Researcher: The target is a WGR domain-containing protein from Chitinibacteraceae.

Target sequence: MLFQSEDRWYRIEIDRDLFDLVVIRRWGGRKNKIHGERSQVVSSLAEATALANTYSKKRLKRGYVEINTNGSDHDNRR

Starting binder: PFDFKSAEEGVRFMEAILKDPSISSRDKLLIFVGVNASIARGEKNPKKAKLLKQAGKKLQEIIEENPNASDKERLKVGRAFIKHVKIILRNNQ

In silico complex, binder last:
Amino acid sequence: MLFQSEDRWYRIEIDRDLFDLVVIRRWGGRKNKIHGERSQVVSSLAEATALANTYSKKRLKRGYVEINTNGSDHDNRR
Amino acid sequence: PFDFKSAEEGVRFMEAILKDPSISSRDKLLIFVGVNASIARGEKNPKKAKLLKQAGKKLQEIIEENPNASDKERLKVGRAFIKHVKIILRNNQ
């Protein structure tokens, strides 16, 4: 999931490393410069999804707009 | 068996072992299994302890399932394991 506000971006990913599920949050600015990252290990996909939703809601409340690759606007598909 | 005063001491030990050229890559991973077990035994948060035990079990499986892994592959696994343990120890409850 990718969120953007002006020059700032915020990315949430659910990834599986060699050992378990990890929720990865990265954020940055212009030219895709990474300013920070936070990771959290979780024990299930349900837990990962709940965390991702929590972080998504916080960004939406701060005025970020989701840049969703699977959310291409079907009404705007020209 | 390892007996550390803190999880941070155990992590620093694993980092030192990873850099030690006198220890084979396979032995490094076996040491990490033992160190992680000690960290998990000392962990007061039960969710963190469970995640540490699961990660250690997975590392042992990787060692056993890959008897012919290269030094490069094993060192990559070792670095990934230390990173994973650090993330667990830092988890919010």

Modeller: All structures and binding effects here are computed rather than measured, so they may be mistaken.

Researcher: Does I88R/R90K leave the target bound more firmly than the starting design does?

Modeller: No, far less firmly, by prediction. The binder's I88, in helix 4, rests against the target's V41, while R90 has no lasting contact. The mutant cannot be placed reliably on the target. Putting a charge against a nonpolar valine is a plausible cause, though the two edits are not separated. The starting binder remains the working design.

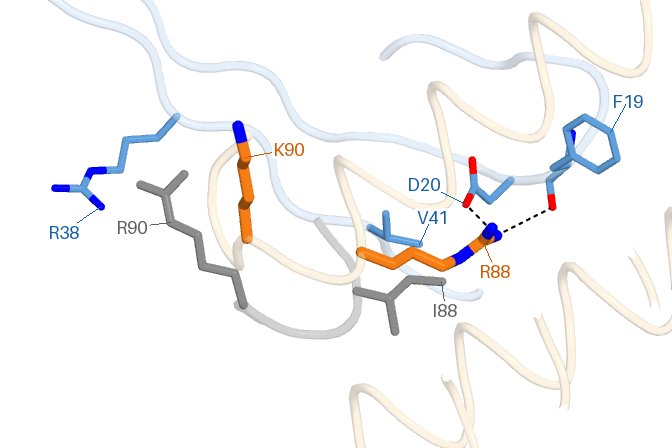
The I88R/R90K edits near target F19, D20, R38 and V41, with old side chains in gray, new ones in orange and target residues in blue. Only one of the repeated predictions is pictured each time, with dashes for its possible hydrogen bonds; some don't hold up in repeat predictions, and the text doesn't count them.

Researcher: Does binding get worse or better with N91Q?

Modeller: Better, the prediction says. In the loop after helix 4, the binder's N91 lies against target Q40 and hydrogen-bonds to the backbone of V41. Glutamine keeps both interactions, so the contacts alone don't explain the gain. Its extra methylene may let the amide reach the strand more comfortably. N91Q joins the working design.

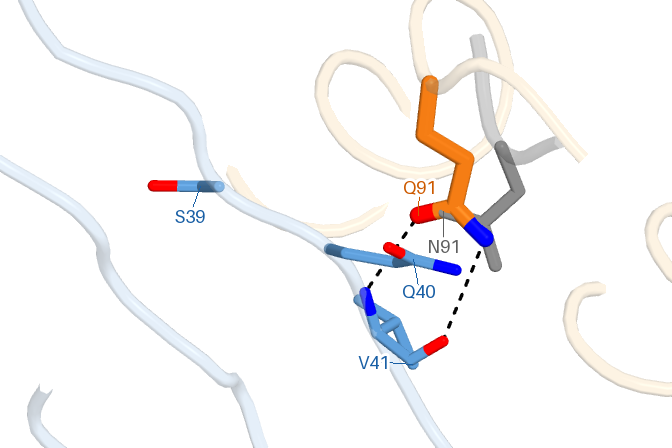
N91Q beside target S39, Q40 and V41.

Researcher: Give a verdict on Q54R: tighter, looser or the same binding?

Modeller: Tighter, as modelled. In the working design, Q54 of helix 3 only grazes the target's D20 and S43. Arginine forms a salt bridge with D20, hydrogen-bonds to the backbone of S43 and lies against that serine. A long, positive side chain seems well suited to serving an acid and a backbone group at once. Q54R is carried forward.

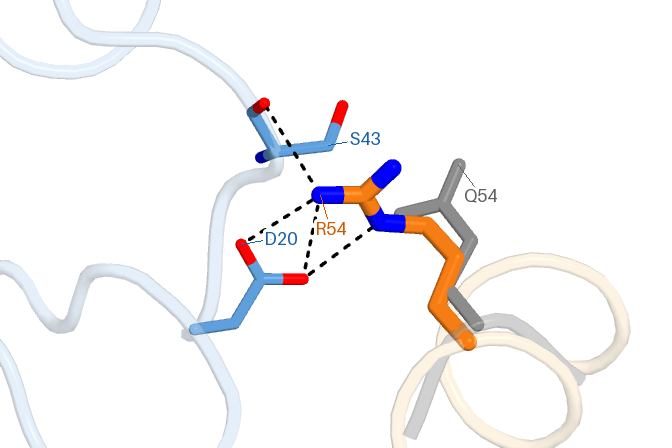
Q54R with target D20 and S43.

Researcher: Would V77T tighten or loosen the grip on the target?

Modeller: Neither, going by the prediction. The binder's V77, in helix 4, touches L18 in a target loop, and threonine does too. The two side chains have nearly the same branched shape, which may be all this contact requires. The working design keeps valine.

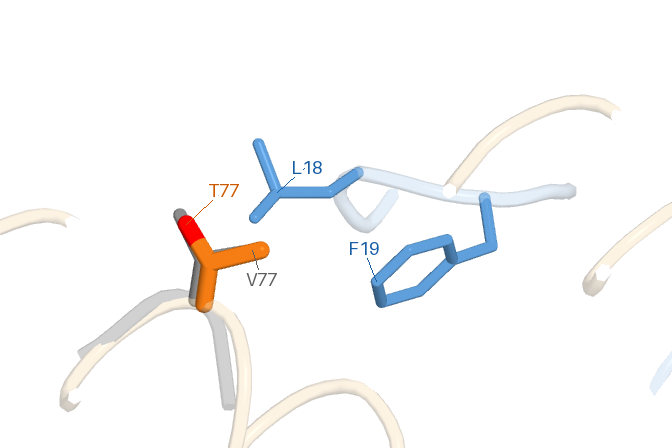
V77T near target L18 and F19.

Researcher: Suppose I87L were present. Would this become a poorer binder?

Modeller: Yes, it is expected to be poorer. I87, in helix 4, lies across the target's strand at S39, Q40 and V41. Leucine still meets S39 and V41 but loses Q40. It is just as large and nonpolar, so the likely difference is shape: isoleucine branches closer to the backbone and seems to follow this strand better. I87 stays.

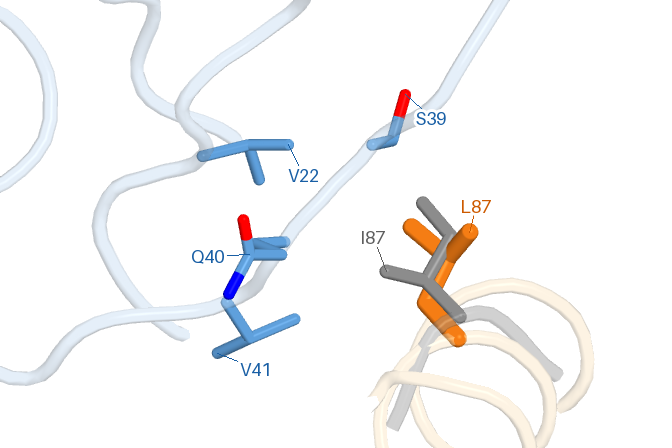
I87L with target V22, S39, Q40 and V41.

Researcher: Does I88L/Q91S favour binding or disfavour it?

Modeller: It strongly disfavours it in the prediction. Leucine at binder position 88 still touches the target's V41. Serine at 91, however, only brushes S39, Q40 and V41, giving up glutamine's firm contact with Q40 and its hydrogen bond to the V41 backbone. Serine may be too short, but the altered shape at 88 could also contribute. Neither edit is kept.

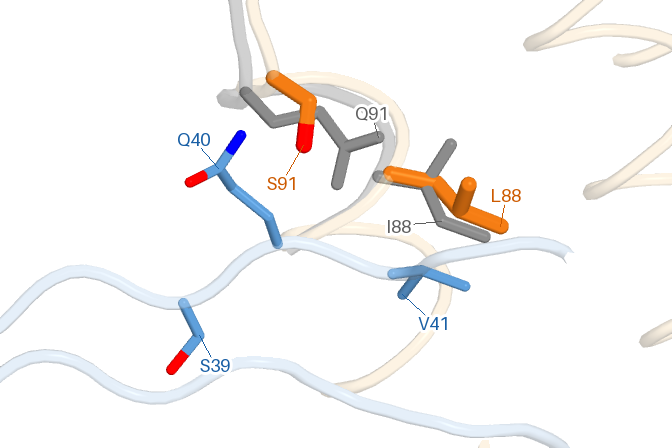
I88L/Q91S beside target S39, Q40 and V41.

Researcher: I'm curious whether L51M holds the target more firmly than the working design does.

Modeller: No, the modelled hold is less firm. The binder's L51, in helix 3, sits against target V41, and methionine keeps that contact, so no lost partner explains the decline. Perhaps compact, branched leucine fits the space better than a longer, more flexible chain. Leucine is retained.

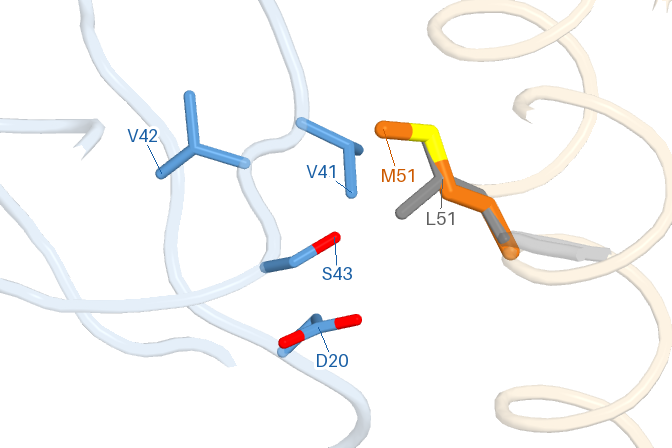
L51M near target D20, V41, V42 and S43.

Researcher: Can you tell me whether binding gets worse or better with H84R?

Modeller: Much worse, according to the prediction. H84, in the binder's helix 4, hydrogen-bonds to target D17 and nestles among D17, F19, D20 and V41. With arginine, no dependable bound arrangement emerges. A positive charge might look attractive beside those aspartates, but the site probably needs the compact ring and its well-placed hydrogen bond. H84 remains.

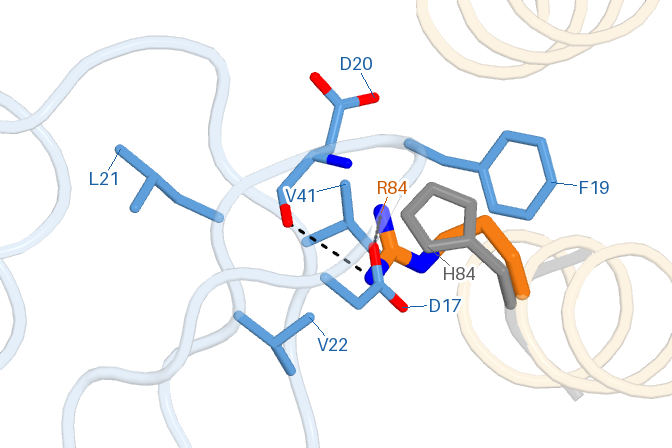
H84R among target D17, F19, D20, L21, V22 and V41.

Researcher: What is the verdict on L51W: tighter, looser or the same?

Modeller: Far looser, as computed. Tryptophan keeps leucine's contact with target V41 and adds a hydrogen bond to S43, while the binder's Q91 gains contact with V41. But the binder's R54 no longer lies against S43, and its I87 loses V41. The bulky ring seems to unsettle its neighbours, at a cost the new interactions don't repay. The edit is dropped.

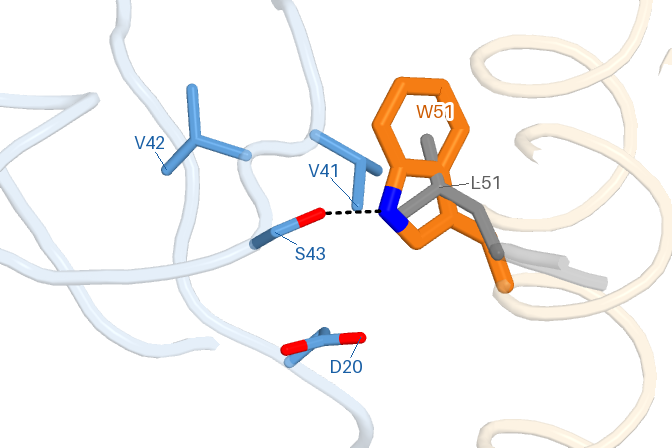
L51W near target D20, V41, V42 and S43.

Researcher: Would K58E tighten the grip or loosen it?

Modeller: Loosen it, the prediction suggests. K58, in helix 3, lies against the target's F19, as does the glutamate replacing it. With the contact preserved, charge is a possible explanation: F19 shares its loop with D17 and D20, which could repel another acid. Lysine also offers the ring a longer nonpolar stretch. The working design keeps K58.

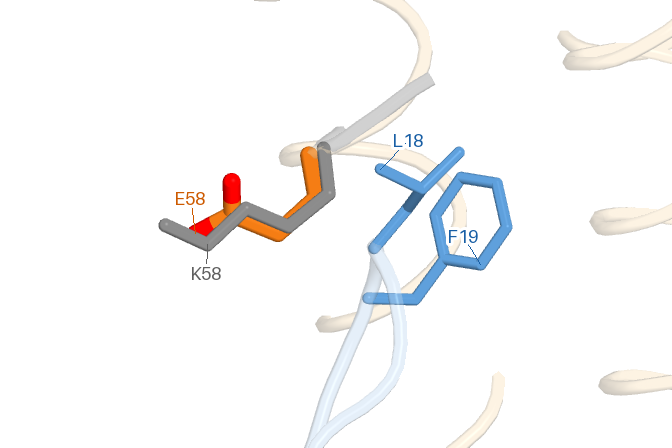
K58E beside target L18 and F19.

Researcher: Suppose K47Y/A55G were present. Would the binder be poorer for it?

Modeller: No, it is predicted to be better. Both positions are in helix 3. The binder's K47 forms a salt bridge with the target's E47. Tyrosine exchanges that for a hydrogen bond to the same glutamate, rests against it, and also hydrogen-bonds to the backbone of target S43. Binder position 55 only skims target F19, whether alanine or glycine. The new contacts make tyrosine the likelier contributor, but neither edit appears alone, so the credit belongs to the pair. Both enter the working design.

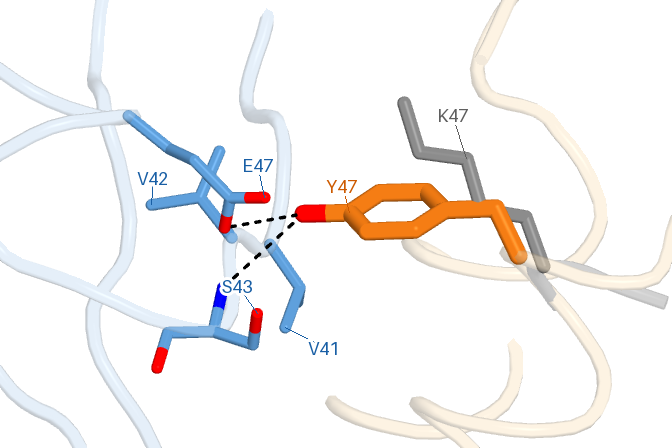
The K47Y edit with target V41, V42, S43 and E47.

Researcher: Does A7P favour or disfavour binding?

Modeller: Neither, it seems from the prediction. Position 7 is in the binder's helix 1 and has no persistent target contact as alanine or proline. Proline can disrupt a helix, but is often tolerated near the start of one, as here. The working design is unchanged.

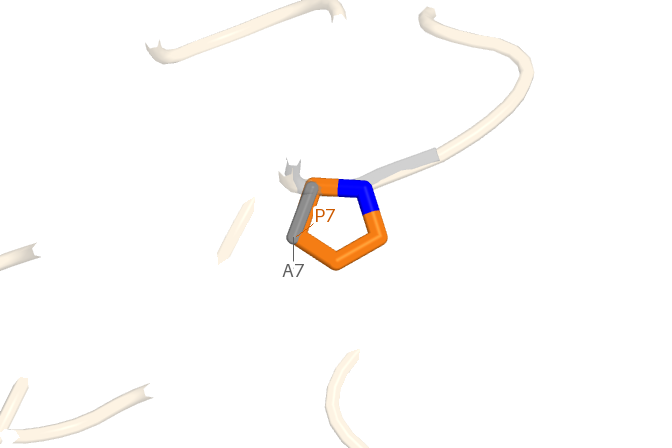
A7P, with no target residue close enough to be drawn.

Researcher: Does A7P/E65K leave the target bound more firmly than the working design does?

Modeller: No, about as firmly, by prediction. Neither binder position 7 nor position 65, in helix 3, engages the target steadily before or after. Elsewhere, the binder's K50 picks up a hydrogen bond to target S43, without an evident benefit. The pair is not carried forward.

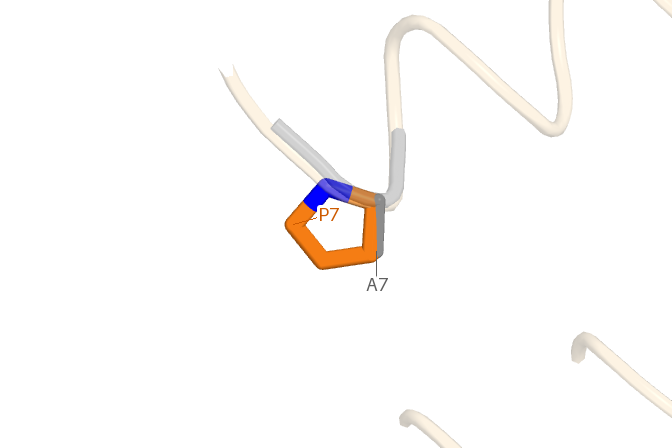
The A7P edit, with no target residue near enough to show.

Researcher: Is binding worse or better with G10A?

Modeller: Most likely neither, as modelled. Alanine generally suits a helix better than glycine, but this position in the binder's helix 1 makes no regular contact with the target in either form. Any help to the fold does not show in the outcome. G10 stays.

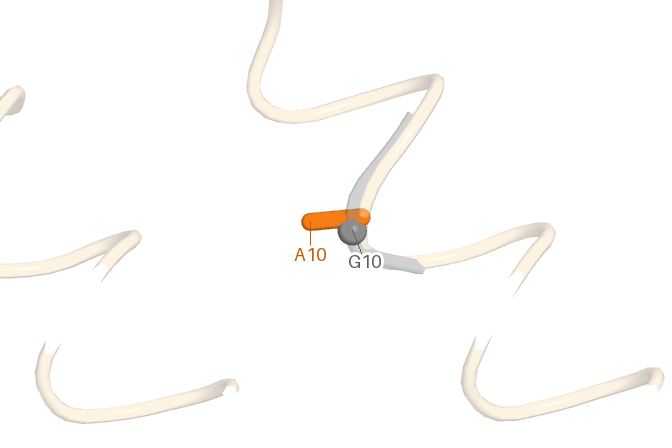
G10A, with no target residue within drawing range.

Researcher: And the verdict on E65K alone: tighter, looser or the same?

Modeller: About the same, in the prediction. Neither glutamate nor lysine at this helix 3 position has a steady partner on the target. Unlike position 58, it appears too far from the interface for a charge reversal to matter. The working design keeps E65.

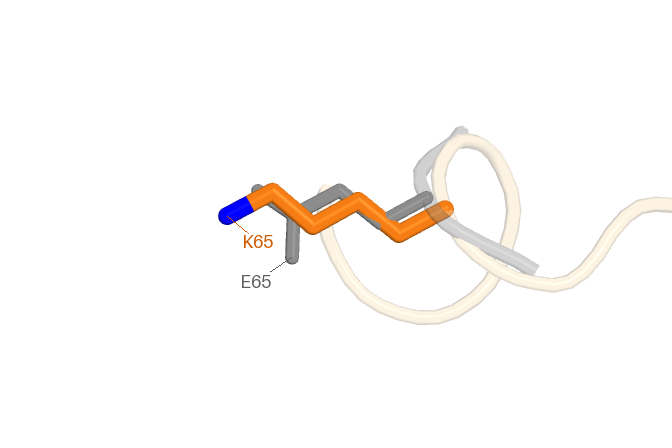
E65K, with no target residue close enough to appear.

Researcher: Would L51Q tighten or loosen the hold on the target?

Modeller: It is expected to loosen it. In the working design, the binder's L51 now covers target V41, V42 and S43. Glutamine touches V41 and hydrogen-bonds to its backbone, but lets go of V42 and S43. The binder's Y47 also loses its bond to the S43 backbone and no longer rests against target E47. Taken with methionine and tryptophan, this suggests that leucine's nonpolar shape matters more here than an added hydrogen bond. L51 stays.

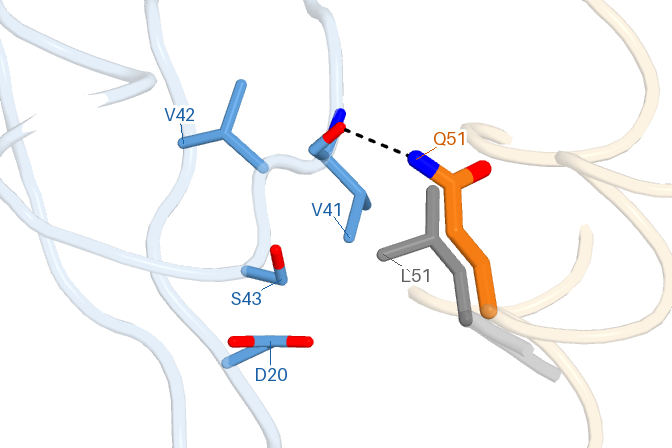
L51Q near target D20, V41, V42 and S43.

Researcher: Which design is best overall?

Modeller: The one carrying K47Y/Q54R/A55G/N91Q. It is predicted to bind far better than the starting design, and its interface is modelled with confidence.

Final binder: PFDFKSAEEGVRFMEAILKDPSISSRDKLLIFVGVNASIARGEKNPYKAKLLKRGGKKLQEIIEENPNASDKERLKVGRAFIKHVKIILRQNQ

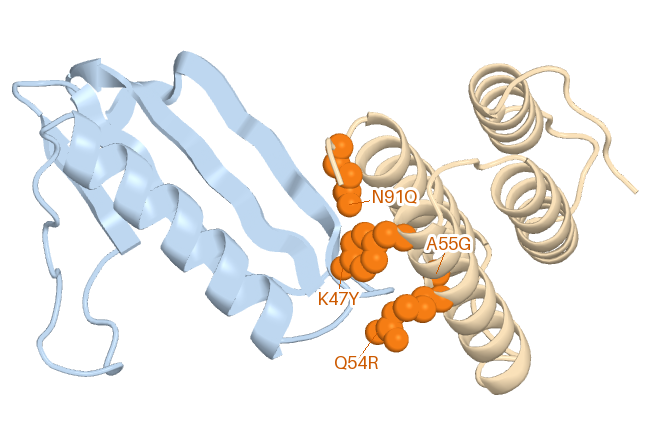
The whole final complex, with the target in pale blue, the binder in pale orange and side chains that differ from the start as orange spheres.

Researcher: What does this target want from a binder?

Modeller: The predictions favour close coverage of its D17 to D20 loop and its S39 to S43 stretch. The target's F19 is surrounded by the binder's K58, L59, I62, F81 and H84, of which L59, I62 and F81 are never varied. Histidine is favoured at 84, where it bonds to target D17, and lysine is preferred to glutamate at 58. Around the target's V41, the preference is for branched nonpolar side chains of particular shapes: leucine at binder position 51, and isoleucine at 87 and probably 88.

At the edges, the predictions favour polar side chains with reach. These are the binder's R54 for target D20 and the S43 backbone, Q91 for the V41 backbone, and Y47, introduced together with G55, for target E47 and S43.

They argue against bulkier, more flexible or polar replacements at 51, arginine at 84, leucine at 87 and an acid at 58. A charge at 88 and a short side chain at 91 are also suspect, though each appears only in a paired edit. The changes tried at 7, 10, 65 and 77 make little predicted difference.